# Side-chain replacements in a minibinder for a PepSY domain-containing protein

A lone histidine stands out among the leucines, valines and glutamates at the binding site of the target, a PepSY domain-containing protein from Pseudomonadota. All structures and binding effects described here are computed, and none is measured.

Target sequence: MAGDDIGHQEARRLVQEGRILPLAAILDGVGQKVPGEVLEVELEFDDGTYVYELKILGRNGRVQEVEVDAPSGTILKIEDDD

Starting binder, 83 residues: SKEDKLADELVEEMEKFAEKVKKGEATEEDKKKLVEKIREIFKKYNVDPEIIVKEYSILVYSKKSGLFFVLNLGNGKVSIVSV

The predicted pose of the binder on its target:
Amino acid sequence: MAGDDIGHQEARRLVQEGRILPLAAILDGVGQKVPGEVLEVELEFDDGTYVYELKILGRNGRVQEVEVDAPSGTILKIEDDD
Amino acid sequence: SKEDKLADELVEEMEKFAEKVKKGEATEEDKKKLVEKIREIFKKYNVDPEIIVKEYSILVYSKKSGLFFVLNLGNGKVSIVSV
Repeated sequence: MAGDDIGHQEARRLVQEGRILPLAAILDGVGQKVPGEVLEVELEFDDGTYVYELKILGRNGRVQEVEVDAPSGTILKIEDDD
Repeated sequence: SKEDKLADELVEEMEKFAEKVKKGEATEEDKKKLVEKIREIFKKYNVDPEIIVKEYSILVYSKKSGLFFVLNLGNGKVSIVSV
């Protein structure tokens, strides 16, 4: 699985240990700011922190890439997928 | 674990369908069969999933198992995250 640094087994452990927020909480927070249909989700370890990376298809037909700090739920970046 | 084995079986079936998507060969019947297979796998592990079929994605979620899957119907990418 190219591009996937953190598998689901490790993700589950991180949530259980309270080190990252569960995906459901992340999606709820992101959905308020970046509405649309979630197409992809990845959890990665990048630059010393865990990051959820999402691809969301908006109603205008554009895909946006959203990066979220997994421990805090803070949206780090929203970028159009070109 | 039981959850890990469940996830492995789901990924295997989703990837089979994903290969058809990547080749432009996936049909609505293939999608229906995938959803049926997903339900069979969850039933095997005594878990009830929530399966949401949208225009461009299929979401599979189970609070009991802690699994969350997204299949991108446009490119066949399978995403899996546990909660």

The starting design, the first running best, has strands and loops that meet the target's strand segment from E37 to E42 and its helical L23 and L27. The binder's first helix faces target H8, Q9 and R12.

## Round 1

Introducing L to G at position 59, F to W at 68 and N to S at 72 lowers predicted binding. Position 59, in the second strand, has no stable contact either way, and in the third strand W68 keeps the phenylalanine's contacts with target L23 and L27. S72 loses the hydrogen bond to target E40 and only grazes L39. That loss, or a strand loosened by glycine, may be responsible.

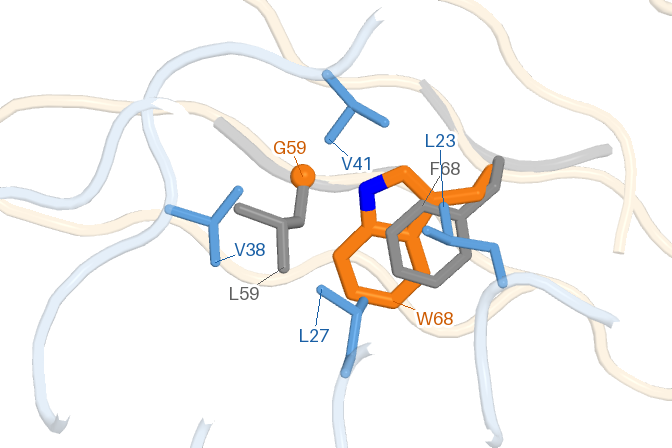
F to W at 68 and L to G at 59 with target L23, L27, V38 and V41; in close-ups, old side chains are gray, new ones orange and target residues blue. Here and below, any dashes link polar atoms that lie close in one sampled model; only those that persist from model to model count as bonds in the text.

## Round 2

Applied to this binder, L to H at position 67, S to A at 79 and V to Y at 81 are predicted to be highly detrimental. Originally, L67 brushes target H8, while in the fourth strand S79 hydrogen-bonds to the backbone of target V41 and V81 rests against L23 and V41. The variant has no reliable pose, so the cause is unresolved.

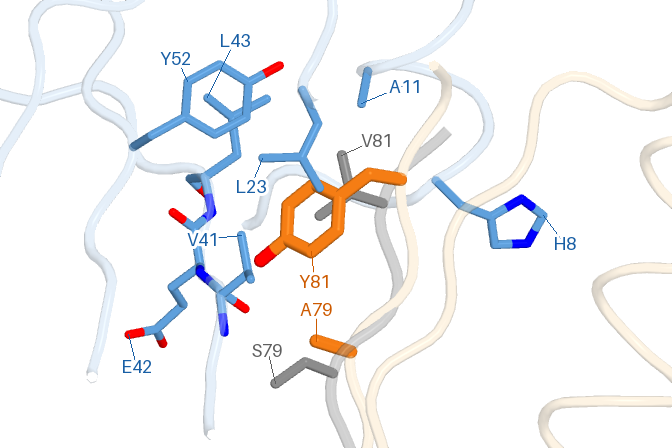
V to Y at 81 and S to A at 79, with target H8, L23, V41 and L43.

## Round 3

With V to Y at position 70 and N to H at 75, the binder is expected to associate far less readily. V70 in the third strand had touched target L39, and N75 in a loop had hydrogen-bonded to E40. Larger rings may crowd this target strand, although the modelled placement is too uncertain to tell.

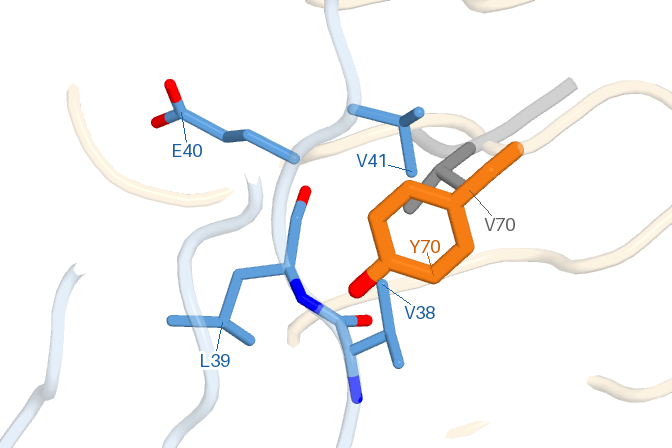
V to Y at 70, with the variant laid onto the earlier design's pose beside target V38 to V41.

## Round 4

The variant with S to K at position 79 is set against the running best, and its predicted binding is inferior. The serine lay against target E40 and V41, bonding to the latter's backbone. Lysine might seem suited to the nearby acids, but no dependable pose emerges, perhaps because it is too long.

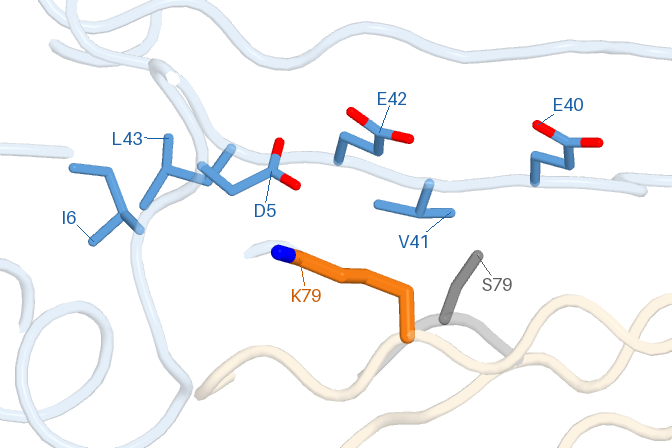
S to K at 79, with target D5, E40, V41 and E42.

## Round 5

The expectation is that F to W at position 68, S to L at 79 and I to S at 80 greatly weaken binding. The old residues touched target L23 and L27, E40 and V41, and H8, respectively, and the variant cannot be placed with confidence. Since W68 allowed a pose in round 1, suspicion falls more on the fourth-strand replacements.

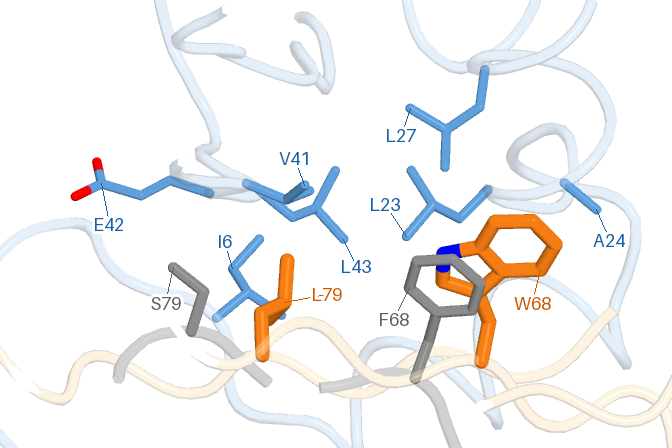
S to L at 79 and F to W at 68, with target L23, L27 and V41.

## Round 6

Introducing Y to N at position 56, S to H at 57 and K to Y at 77 reduces predicted binding. N56, in a loop, still touches target L57 but loses the backbone hydrogen bond to E37. H57 retains a hydrogen bond to target E37, without the serine's backbone link to it or its bond to V38. Y77 exchanges salt bridges with target E40 and E42 for a neutral hydrogen bond to E42. Each change could loosen the hold on this acidic strand.

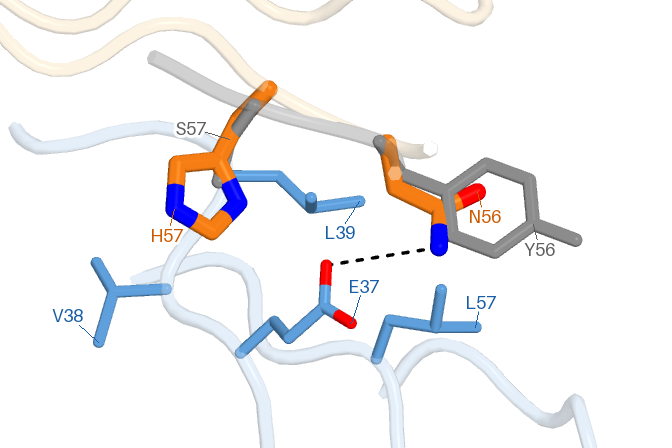
S to H at 57 and Y to N at 56, with target E37, V38, L39 and L57.

## Round 7

Applied together, D to E at position 4 and V to A at 83 are predicted to be roughly neutral. In the first helix, E4 hydrogen-bonds to target Q9 but lacks the aspartate's salt bridge with R12. At the binder's C-terminus, A83 keeps target L23 and lets go of P22. Neither lost contact appears essential.

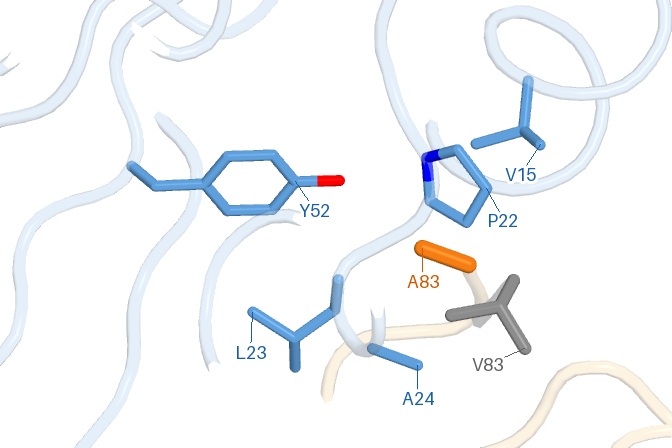
V to A at 83, with target P22, L23 and A24.

## Round 8

With I to H at position 80 and V to Y at 81, the binder is expected to associate less readily. H80 adds a hydrogen bond to target H8. Y81 reaches beyond target L23 and V41 to A11, E42 and L43, bonding to the L43 backbone, while binder D4 loses its salt bridge with R12. The mostly richer contacts do not explain the decline.

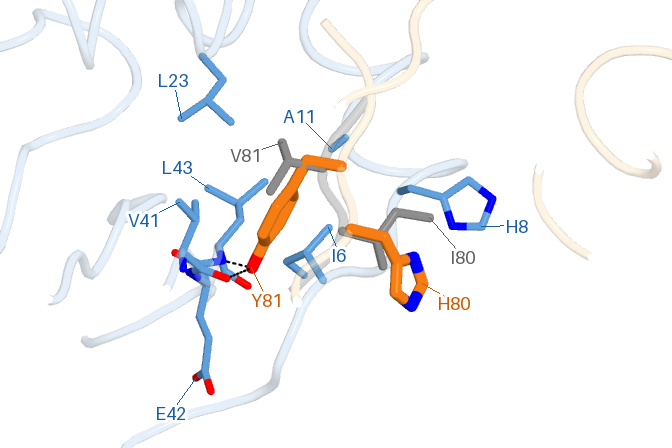
V to Y at 81 and I to H at 80, with target H8, A11, L23 and L43.

## Round 9

The variant with L to H at position 59 is compared with the running best, and its predicted binding is superior. Where leucine made no lasting contact, histidine lies against target V38 and hydrogen-bonds to its backbone. A polar ring plausibly suits this spot because it can satisfy an exposed backbone group, which leucine's side chain cannot. H59 is carried forward.

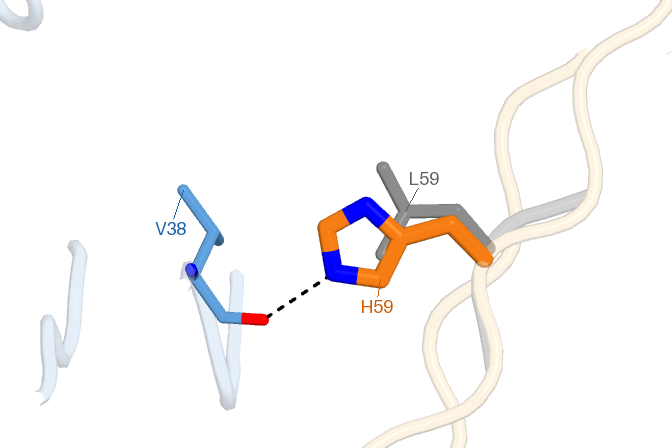
L to H at 59, with target V38.

## Round 10

The prediction is that D to H at position 4, E to H at 55 and S to H at 82 weaken binding. H4 gives up the salt bridge with target R12 and the hydrogen bond to Q9, while loop position 55 remains marginal to E37. H82 still touches target R12 but loses A11 and the bond to the H8 backbone. Binder S57 and F68 also lose their links to target V38 and L27, suggesting a disturbance beyond the replaced residues.

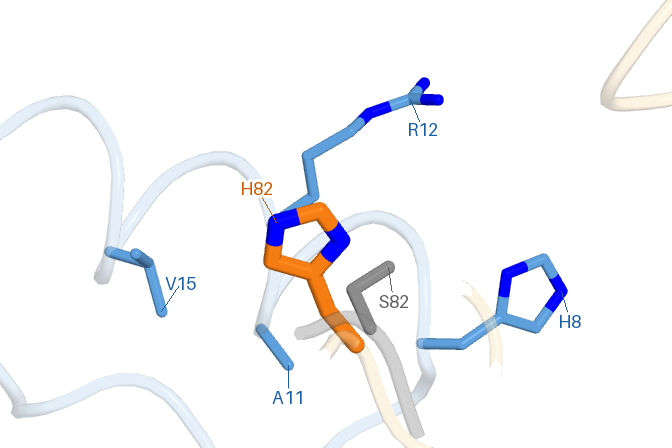
S to H at 82, with target H8, A11, R12 and V15.

## Round 11

Introducing Y to H at position 56 leaves predicted binding about the same. Histidine preserves the backbone hydrogen bond to target E37 and the contacts with E37 and L57, so either ring seems adequate. The running best keeps Y56.

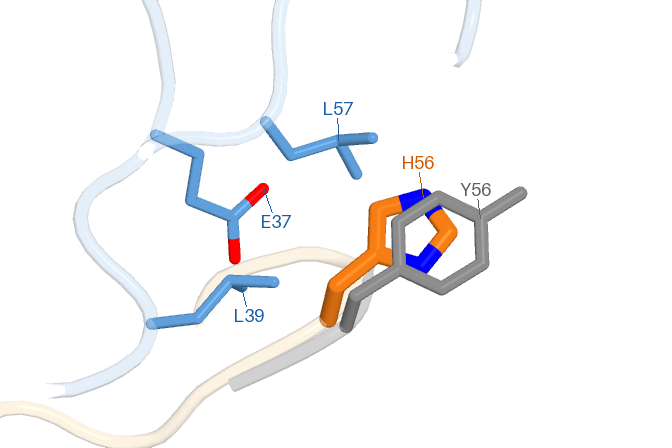
Y to H at 56, with target E37, L39 and L57.

## Round 12

Applied to the H59 binder, S to K at position 79 is predicted to be detrimental. The lysine forms a salt bridge with target D5, but the bond to the V41 backbone disappears, and binder V81 loses contact with V41. The new charge pair apparently cannot make up for a poorer fit along the strand.

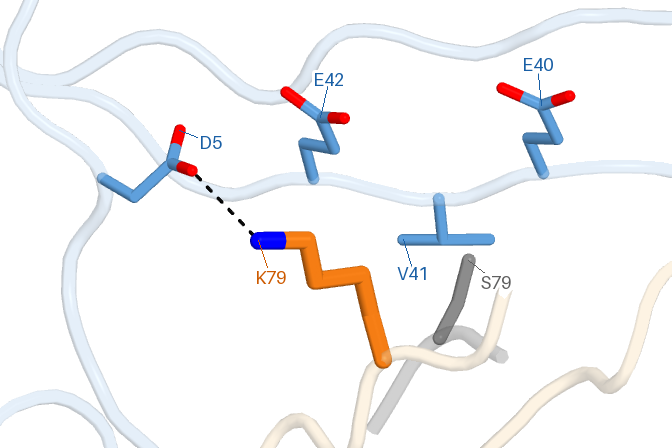
S to K at 79, with target D5, E40, V41 and E42.

## Round 13

With K to N at position 54, Y to H at 56 and V to P at 83, the binder is expected to associate less readily. N54, in the first strand, still touches target E37 but offers no opposite charge. H56 keeps its backbone bond to target E37 with less packing, and P83 only skims L23. Binder S57 loses its bond to target V38, and K77 its salt bridge with E40. As H56 alone was neutral, the other replacements are likelier causes.

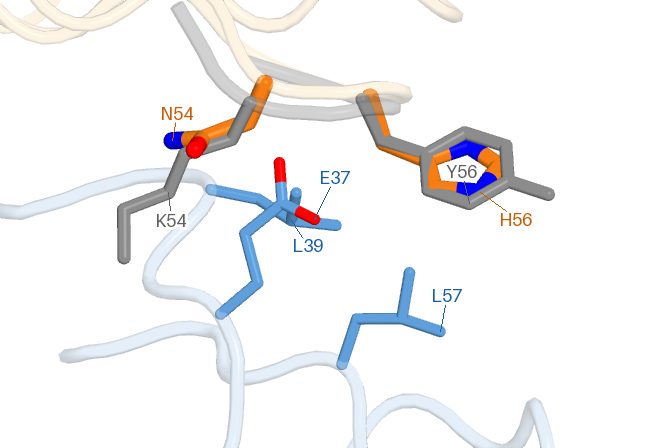
Y to H at 56 and K to N at 54, with target E37, L39 and L57.

## Round 14

The variant with A to E at position 7, S to P at 79 and S to F at 82 is set against the running best, and its predicted binding is about equal. E7, in the first helix, gains a salt bridge with target R12. F82 gives up the bond to the target H8 backbone and settles among A11, L23, V41, L43 and Y52. However, P79 has no stable contact, and binder N72 loses its bond to target E40. Gains and losses may cancel, and nothing is retained.

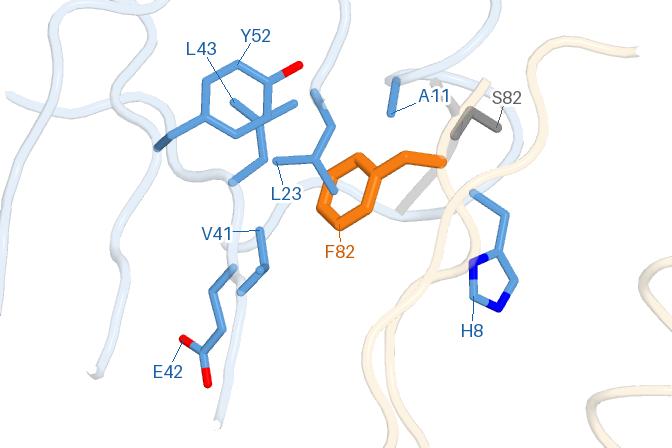
S to F at 82, with target A11, L23, V41, L43 and Y52.

## Round 15

The expectation is that E to P at position 55, S to P at 82 and V to A at 83 strengthen binding. P82 trades the bond to the target H8 backbone for contacts with A11 and V15 and a backbone-to-backbone hydrogen bond with L23. P55 stays peripheral to target E37, and A83 only brushes P22, L23 and A24. Proline may usefully stiffen the binder's tail against this nonpolar patch, though its contribution is not isolated. All three replacements are carried forward.

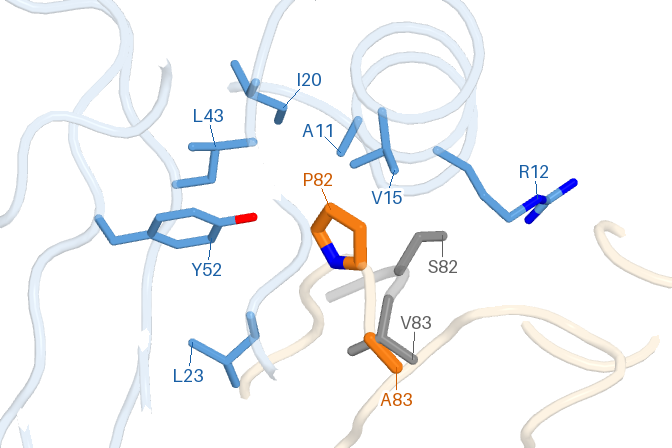
S to P at 82 and V to A at 83, with target A11, V15, I20 and L23.

## Round 16

Introducing D to S at position 4 leaves predicted binding essentially intact. Serine hydrogen-bonds to target Q9 and forgoes the salt bridge with R12, which again seems dispensable, as in round 7. D4 stays.

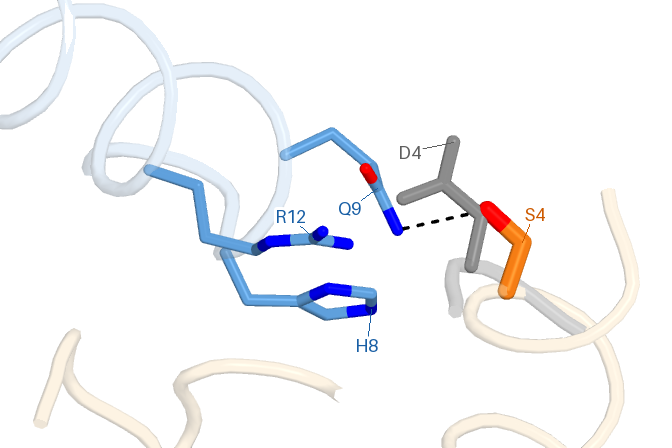
D to S at 4, with target H8, Q9 and R12.

## Round 17

Applied to this binder, Y to H at position 56 and A to W at 83 are predicted to be highly beneficial. H56 reproduces the tyrosine's contacts with target E37 and L57. W83 lies across target L23, A24 and L27, covering a hydrophobic helix surface that alanine scarcely reached, and binder F68 and V70 gain contacts with V41 and E40. Because H56 alone was neutral in round 11, tryptophan probably supplies most of the gain. Both are kept.

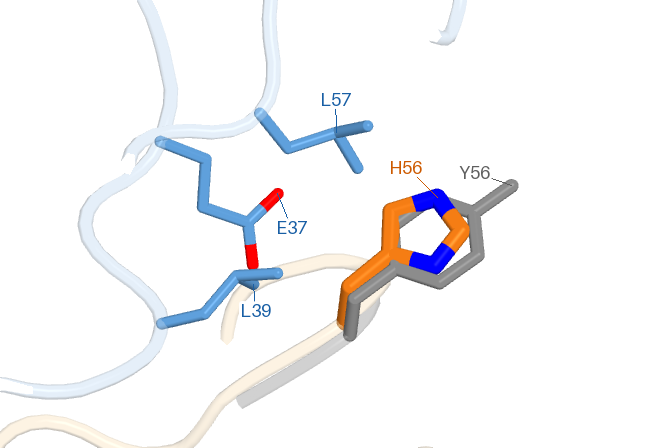
Y to H at 56, with target E37, L39 and L57.

## What the predictions favor

The round 17 design is the best overall, with a confidently modelled interface and far better predicted binding than the start. It carries the new residues P55, H56, H59, P82 and W83.

Final binder: SKEDKLADELVEEMEKFAEKVKKGEATEEDKKKLVEKIREIFKKYNVDPEIIVKPHSIHVYSKKSGLFFVLNLGNGKVSIVPW

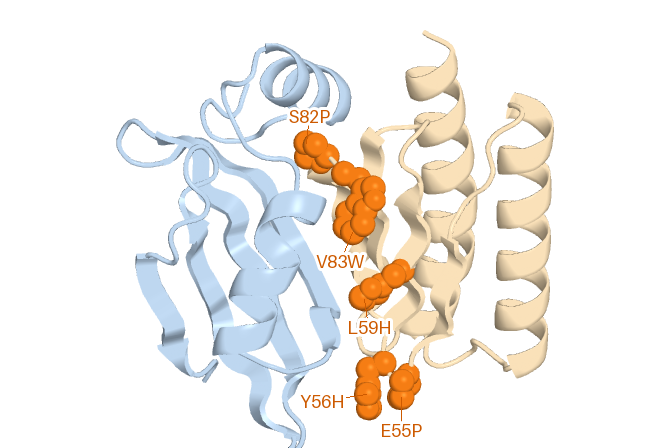
The final complex, with the target pale blue, the binder pale orange and side chains that differ from the start as orange spheres.

Along target E37 to E42, the predictions favor hydrogen bonds and complementary charge. Binder position 56 takes tyrosine or histidine, S57 and H59 bond to the V38 backbone, N72 and N75 bond to E40, K77 pairs with E42, and a small S79 bonds to the V41 backbone.

Around target A11, V15, L23, A24 and L27, they favor nonpolar side chains: F68, V81, a compact P82 and a large aromatic ring at binder position 83. Binder position 4, facing target Q9 and R12, tolerates aspartate, glutamate or serine.

Lysine at binder position 79 is the clearest thing to avoid. Bulkier residues at 57, 70, 75 and 81, and the loss of lysine at 54 or 77, also accompany weaker predicted binding, though only in combination with other replacements.